User: What is the target, and where does the binder sit on it?

Target sequence: MLINLKKDISFKIKVYPQVDKFLKRLSKKDPLNLKQVMGSIREIEKEPYKYGFIQGSVKARKKRKGDYRIIYMVDDSTNPPEILIFQAEHRKKVYKNIEDLL

Starting minibinder: SLYLIMYRKYSAIIKKYAKNEITAEEFQSELYDVMKSSPMEKPIIMALIVKAAKEQEEIFKKNGKNQGGGENKEYDIDDAIILAQMLVNQL

Folding the sequences together gives this model.
Amino acid sequence: MLINLKKDISFKIKVYPQVDKFLKRLSKKDPLNLKQVMGSIREIEKEPYKYGFIQGSVKARKKRKGDYRIIYMVDDSTNPPEILIFQAEHRKKVYKNIEDLL
Amino acid sequence: SLYLIMYRKYSAIIKKYAKNEITAEEFQSELYDVMKSSPMEKPIIMALIVKAAKEQEEIFKKNGKNQGGGENKEYDIDDAIILAQMLVNQL
């Protein structure tokens, strides 16, 4: 029953400026990983409530795709409802670079 | 030194988050207050936070799951770092 209702729902994807910048960088430097990240965004669009929350959050959800992680929320207050992509980043690259500073 | 003082401040906040004593919003708010009151370069802030977050992860591993009181109260170091990075990106 709920599956049929979800089939008709369309969500508008919005990305924050830092995500847009990240995607543009991947398009020039790493197109295979761009394909992976874009595929992950399409998976979120299909099933926006499937993925779990960041610890201690009731709004921000996280989805993992390989070494990339996408942070987003769903805004049901709009018509159409929206998916707001806050962050997309390579998990291990962030940790490694920061550790070398100390 | 300033690095040690700031490390202690960030570590205290991360400890509260690791113990689920504060929400993700409260965690970011407390981090922001420290960042605003004692500005540092973004890579240094992240380095201090990552170091403190890893320290809490090691304490968690040593004690098993004693600090969280159960399986549904686990500390996720990745989430702490994500929240801090999101905040730093907006500075």

Expert: The target is a plasmid stabilization system protein from Methanobrevibacter cuticularis. Its site includes strands carrying basic K62 and R69 and nonpolar I71 and F86, a loop from I54 to S57, and the C-terminal stretch from R91 to L102. The 91-residue binder meets it mainly through helices 3 and 4. All structures and outcomes here are computed predictions, and none is confirmed by experiment.

User: What do D78E and M86F, both in helix 4, do to the starting design?

Expert: Together they are predicted to be helpful, and this variant becomes the incumbent, the best design so far. Binder E78 keeps the salt bridges to target R69 and R91 and also reaches K62, giving up a hydrogen bond to Y95. Binder F86 still lies against target F86 and Q87 but trades I71 for Y16. A longer acid and an aromatic ring both plausibly suit these surroundings, though their contributions are not separated here.

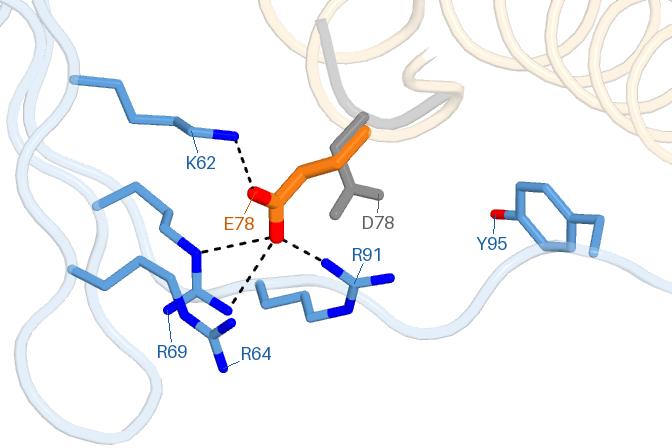
Binder D78E is shown with target K62, R64, R69, R91 and Y95, the old side chain in gray, the new in orange and the target residues in blue. Each close-up shows one of several predicted models, with close polar atoms joined by dashes; the text counts only contacts that most of the models share.

User: What about K16R in helix 1 with S38V in a loop?

Expert: The pair comes out ahead in the prediction, and both changes are carried forward. Neither position has a lasting contact with the target, before or after. Elsewhere, binder Y7, I44 and M46 now meet target L102, K96 and Y95, respectively, so the benefit may be indirect.

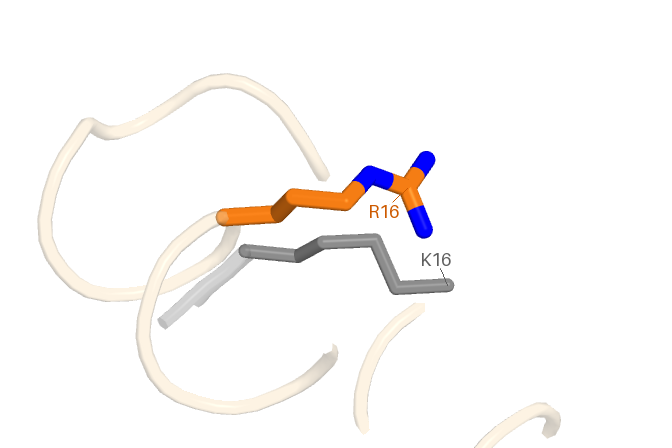
Binder K16R is shown, with no target residue near enough to draw.

User: How does the loop change Y75A fare with Q85D in helix 4?

Expert: This variant is predicted to bind far worse. Binder position 75 loses its glancing contact with target Q55. Binder D85 forms a salt bridge with target K93 and a hydrogen bond with Y95, but also sits near the negative charge of E89. That repulsion may outweigh the gains, although removing the tyrosine could also matter.

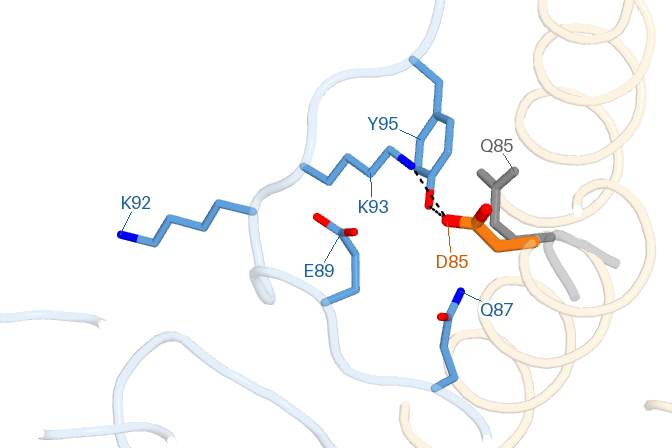
Binder Q85D is shown with target Q87, E89, K92, K93 and Y95.

User: And T23S, in the loop before helix 2?

Expert: It is expected to hurt. Either side chain only grazes target G56, so the local contacts do not explain the result. Farther away, binder L48 replaces Y7 against target L102, while binder I44 and A47 come off target K96.

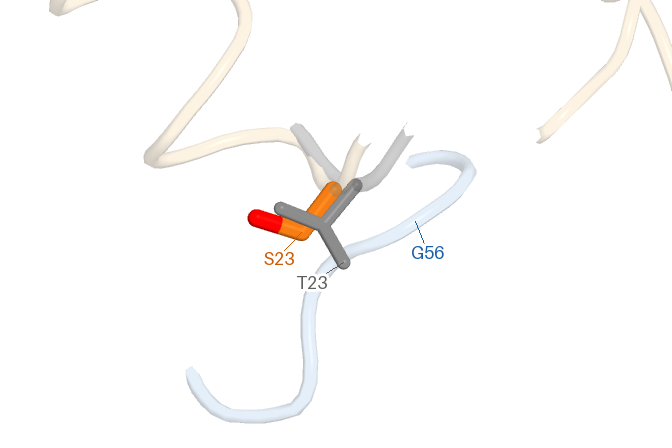
Binder T23S is shown beside target G56.

User: What happens with K51R in helix 3 and E78L in helix 4?

Expert: The variant comes out far behind in the prediction. Binder R51 still touches target L102, but loses lysine's contact with I98 and salt bridge to E99. Binder L78 rests against target R69, R91 and Y95, yet cannot form glutamate's salt bridges to K62 and R69. The binder also shifts on the target. Lost charge pairing is a likely cost, but neither change can be blamed alone.

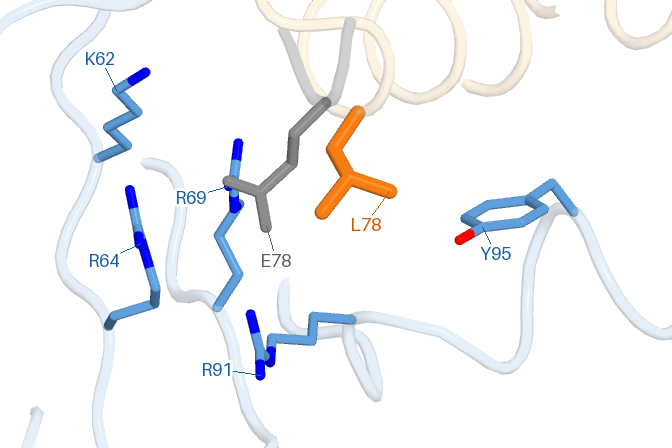
Binder E78L is shown among target K62, R64, R69, R91 and Y95.

User: What about S1V at the N-terminus with K51F?

Expert: These are predicted to be very harmful together. Binder position 1 loses a faint contact with target L101. Binder F51 has no steady partner, whereas K51 lies along target I98, E99 and L102. Lysine probably fits because it offers both a hydrocarbon stem for the nonpolar residues and a charged tip for E99, though this pair does not isolate its role.

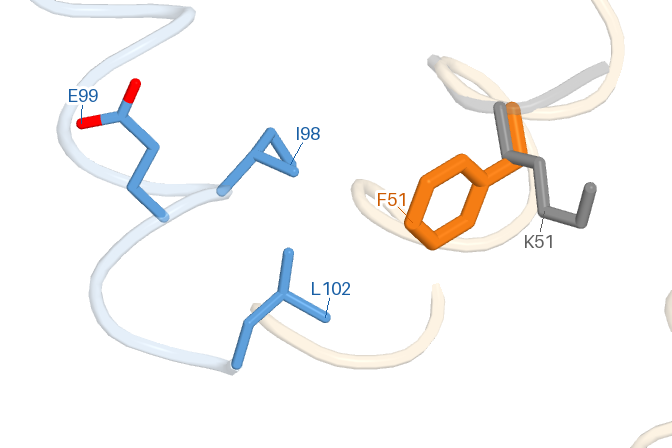
Binder K51F is shown with target I98, E99 and L102.

User: How about A47Y in helix 3 with D76Q in the loop before helix 4?

Expert: The pair is expected to hurt greatly, and the binder can no longer be placed reliably. In the incumbent, binder A47 nestles against target K96 and I98, while binder D76 forms a salt bridge with target K62. Tyrosine may crowd the first site, and glutamine removes the charge at the second, but there are no trustworthy new contacts to check.

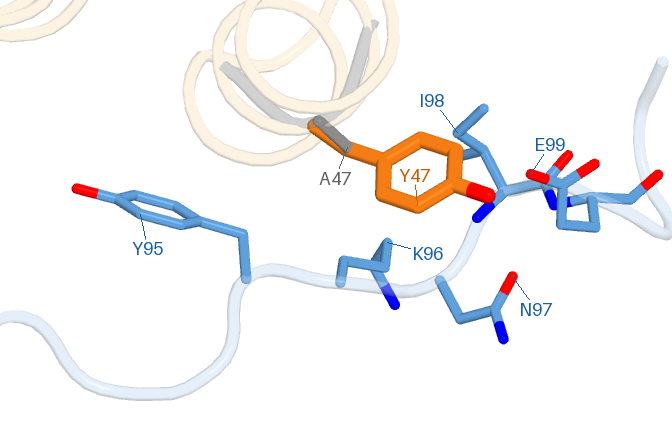
Binder A47Y is laid onto the earlier design's pose, with target Y95, K96, N97, I98 and E99.

User: What does V50L do in helix 3?

Expert: That variant is predicted to bind much worse. Both side chains touch target Y95, but the surrounding contacts rearrange. Binder Y3, Y7 and I44 lose target L101, L102 and K96, while binder A47 gains target L102 and binder K54 pairs with target E99. The larger leucine may disturb how the target's tail settles against the binder.

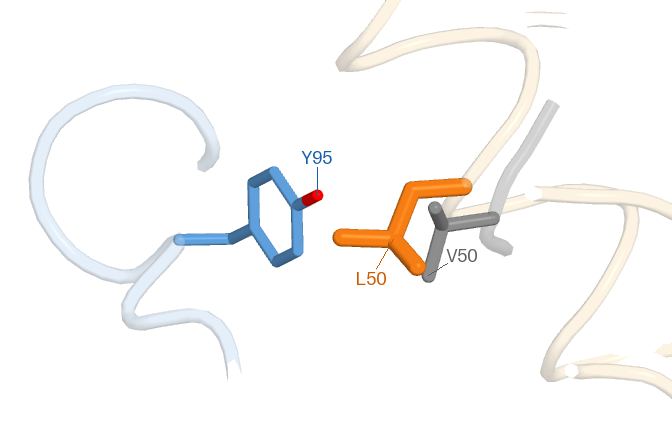
Binder V50L is shown beside target Y95.

User: And D76K together with F86P?

Expert: They are predicted to be very harmful, leaving no dependable model of the complex. Binder K76 puts a positive charge where aspartate pairs with target K62. Binder P86 removes the ring that meets target Y16, F86 and Q87, and proline tends to disrupt helices. Either change could be responsible.

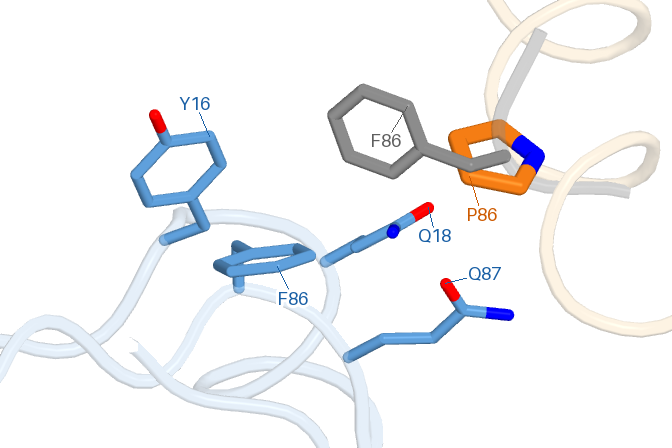
Binder F86P is laid onto the earlier design's pose, with target Y16, Q18, F86 and Q87.

User: What about I77A, at the start of helix 4?

Expert: It is predicted to be helpful and joins the incumbent. Neither isoleucine nor alanine here steadily touches the target. Binder Q85 gains contact with target E89, while binder D76 loses its hydrogen bond to target Q55 and salt bridge to K62. The smaller residue may let the helix settle differently, but the contacts give no clear explanation.

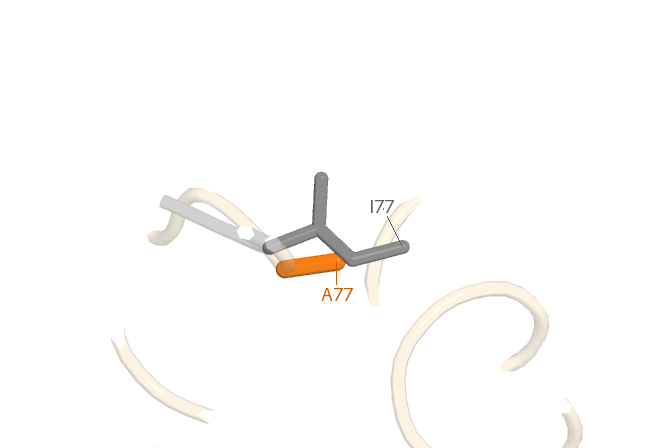
Binder I77A is shown, with no target residue close enough to include.

User: How does I81Y fare, one turn along that helix?

Expert: It comes out far behind in the prediction, with the binder's placement uncertain. Binder I81 sits against target Y95 in the incumbent. A bulkier ring with a polar hydroxyl may not fit the space that isoleucine fills.

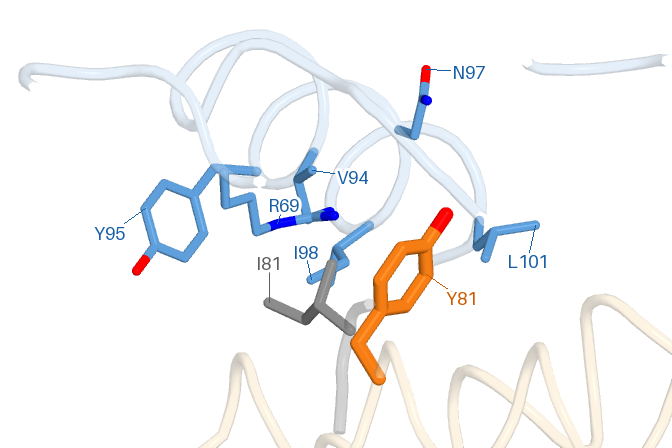
Binder I81Y is shown with target R69, V94, Y95, N97, I98 and L101.

User: What about A18K in helix 1?

Expert: It is expected to hurt badly. Binder A18 only brushes target Q55, and lysine makes no steady contact. However, neighboring binder Y17 and N20 each lose a hydrogen bond to target Q55, while binder E74 gains one. The long, charged side chain may unsettle the way this region holds the target loop.

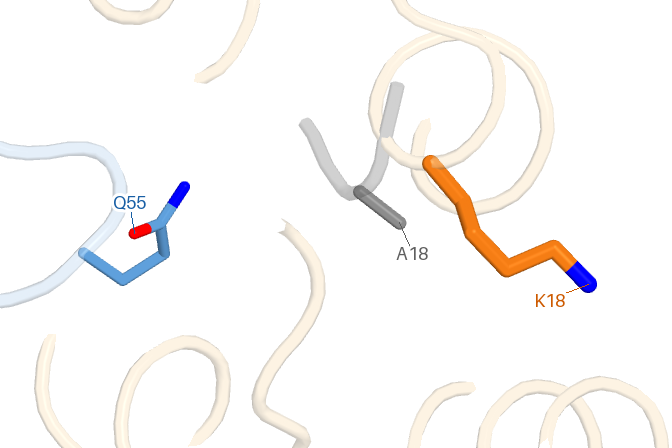
Binder A18K is shown with target Q55.

User: What does F86P do by itself?

Expert: The variant is predicted to bind far worse. Binder P86 keeps contact with target Q87 but loses the aromatic partners Y16 and F86, and contacts along the target's tail rearrange. Both lost ring packing and strain in helix 4 are plausible causes.

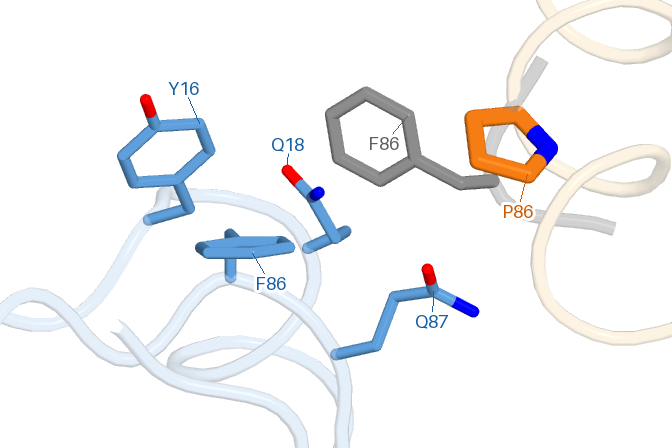
Binder F86P is shown with target Y16, Q18, F86 and Q87.

User: And F86S?

Expert: It is predicted to be harmful, though less so than proline. Binder S86 loses target Y16 and only skims target F86 and Q87. This suggests that the ring's packing matters in itself, and that proline adds a separate backbone cost.

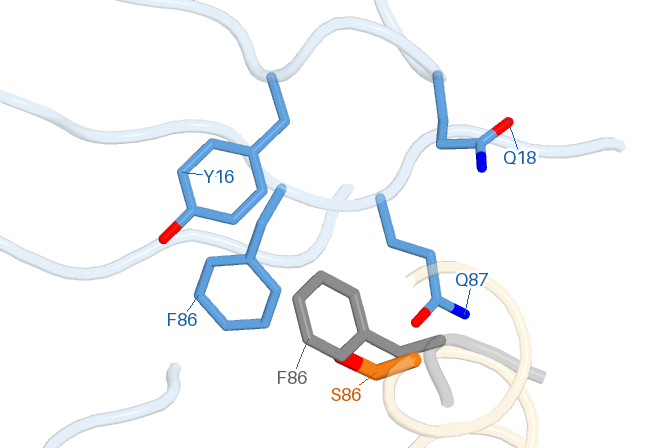
Binder F86S is shown with target Y16, Q18, F86 and Q87.

User: What if Q85R accompanies F86P?

Expert: The pair comes out behind the incumbent in the prediction, by less than F86P alone. Binder P86 again touches only target Q87. Binder Q85 contacts target E89 and hydrogen-bonds to K93, whereas R85 forms a salt bridge with that glutamate. The attraction may partly offset the proline, which would also fit the suspected repulsion with aspartate at position 85.

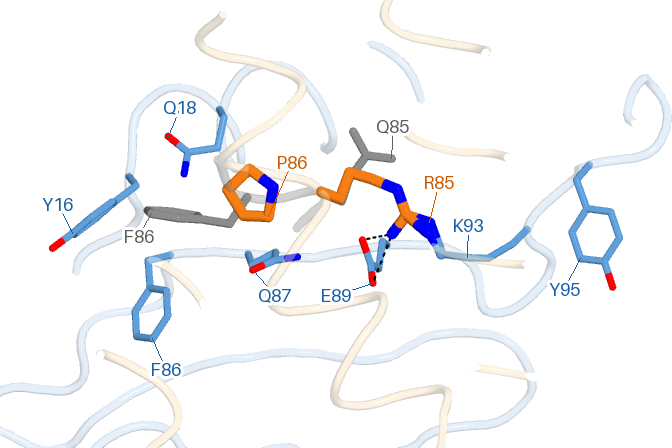
Binder Q85R and F86P are shown with target Y16, Q18, F86, Q87, E89, K93 and Y95.

User: How about the loop change N72D with E78D?

Expert: This variant is predicted to bind worse. Binder position 72 has no steady target partner in either form. Binder E78 forms salt bridges with target K62, R64 and R69 in the incumbent, but the shorter D78 holds only R69. Reduced reach is a reasonable explanation, although N72D may contribute.

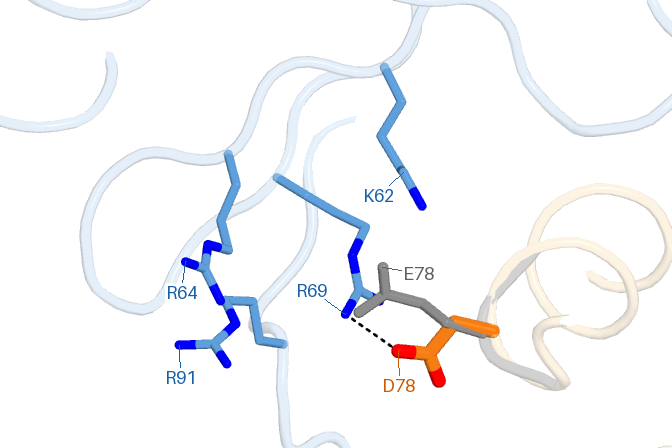
Binder E78D is shown with target K62, R64, R69 and R91.

User: What happens with Y75Q in the loop and D79S in helix 4?

Expert: Together they are expected to hurt greatly, and no reliable pose emerges. Binder Y75 only grazes target Q55 in the incumbent. Binder D79 lies against target I54 and Q55, hydrogen-bonds to the Q55 backbone and pairs with K62. A short, neutral serine probably cannot do all that, though the effect of losing tyrosine remains unresolved.

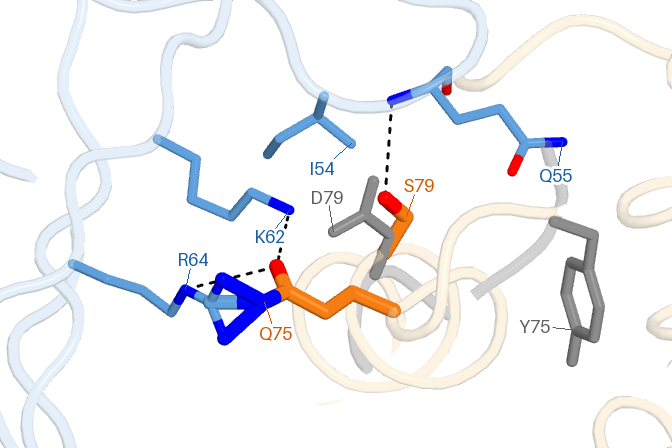
Binder D79S and Y75Q are shown with target I54, Q55, K62 and R64.

User: Which design is best overall?

Expert: It is the incumbent carrying K16R, S38V, I77A, D78E and M86F. It is predicted to bind far better than the start, and its interface is modelled with confidence.

Final sequence: SLYLIMYRKYSAIIKRYAKNEITAEEFQSELYDVMKSVPMEKPIIMALIVKAAKEQEEIFKKNGKNQGGGENKEYDAEDAIILAQFLVNQL

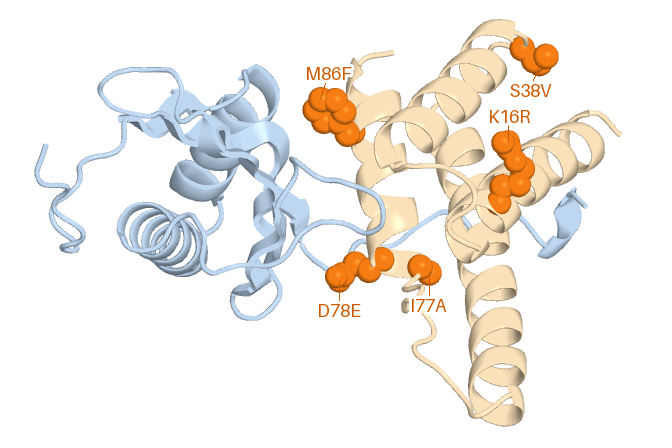
The whole final complex is shown with the target in pale blue, the binder in pale orange and the side chains that differ from the start as orange spheres.

User: What does this target want from a binder?

Expert: The predictions favor a helix 4 that combines acidic and nonpolar side chains. A long acid at binder position 78 reaches target K62, R64 and R69, while binder D79 links target K62 and the Q55 backbone. Aliphatic binder I81, I82 and L83 cover target Y95, I71 and I54, and an aromatic ring at binder position 86 meets target Y16 and F86. Glutamine serves at binder position 85, where arginine looks promising but appears only alongside proline.

Along the target's tail, the predictions favor compact residues at binder positions 47 and 50 and lysine at 51, with binder Y3 and Y7 against target L101 and L102. Binder Y17, N20 and A24 hold target Q55 and G56 through hydrogen bonds.

Single changes to the binder argue against extra bulk at 50 or 81, lysine at 18, serine at 23, and serine or especially proline at 86. Paired changes suggest, less firmly, avoiding an acid at 85, a large ring at 47, replacement of K51, and loss of the negative charge at 78 or 79.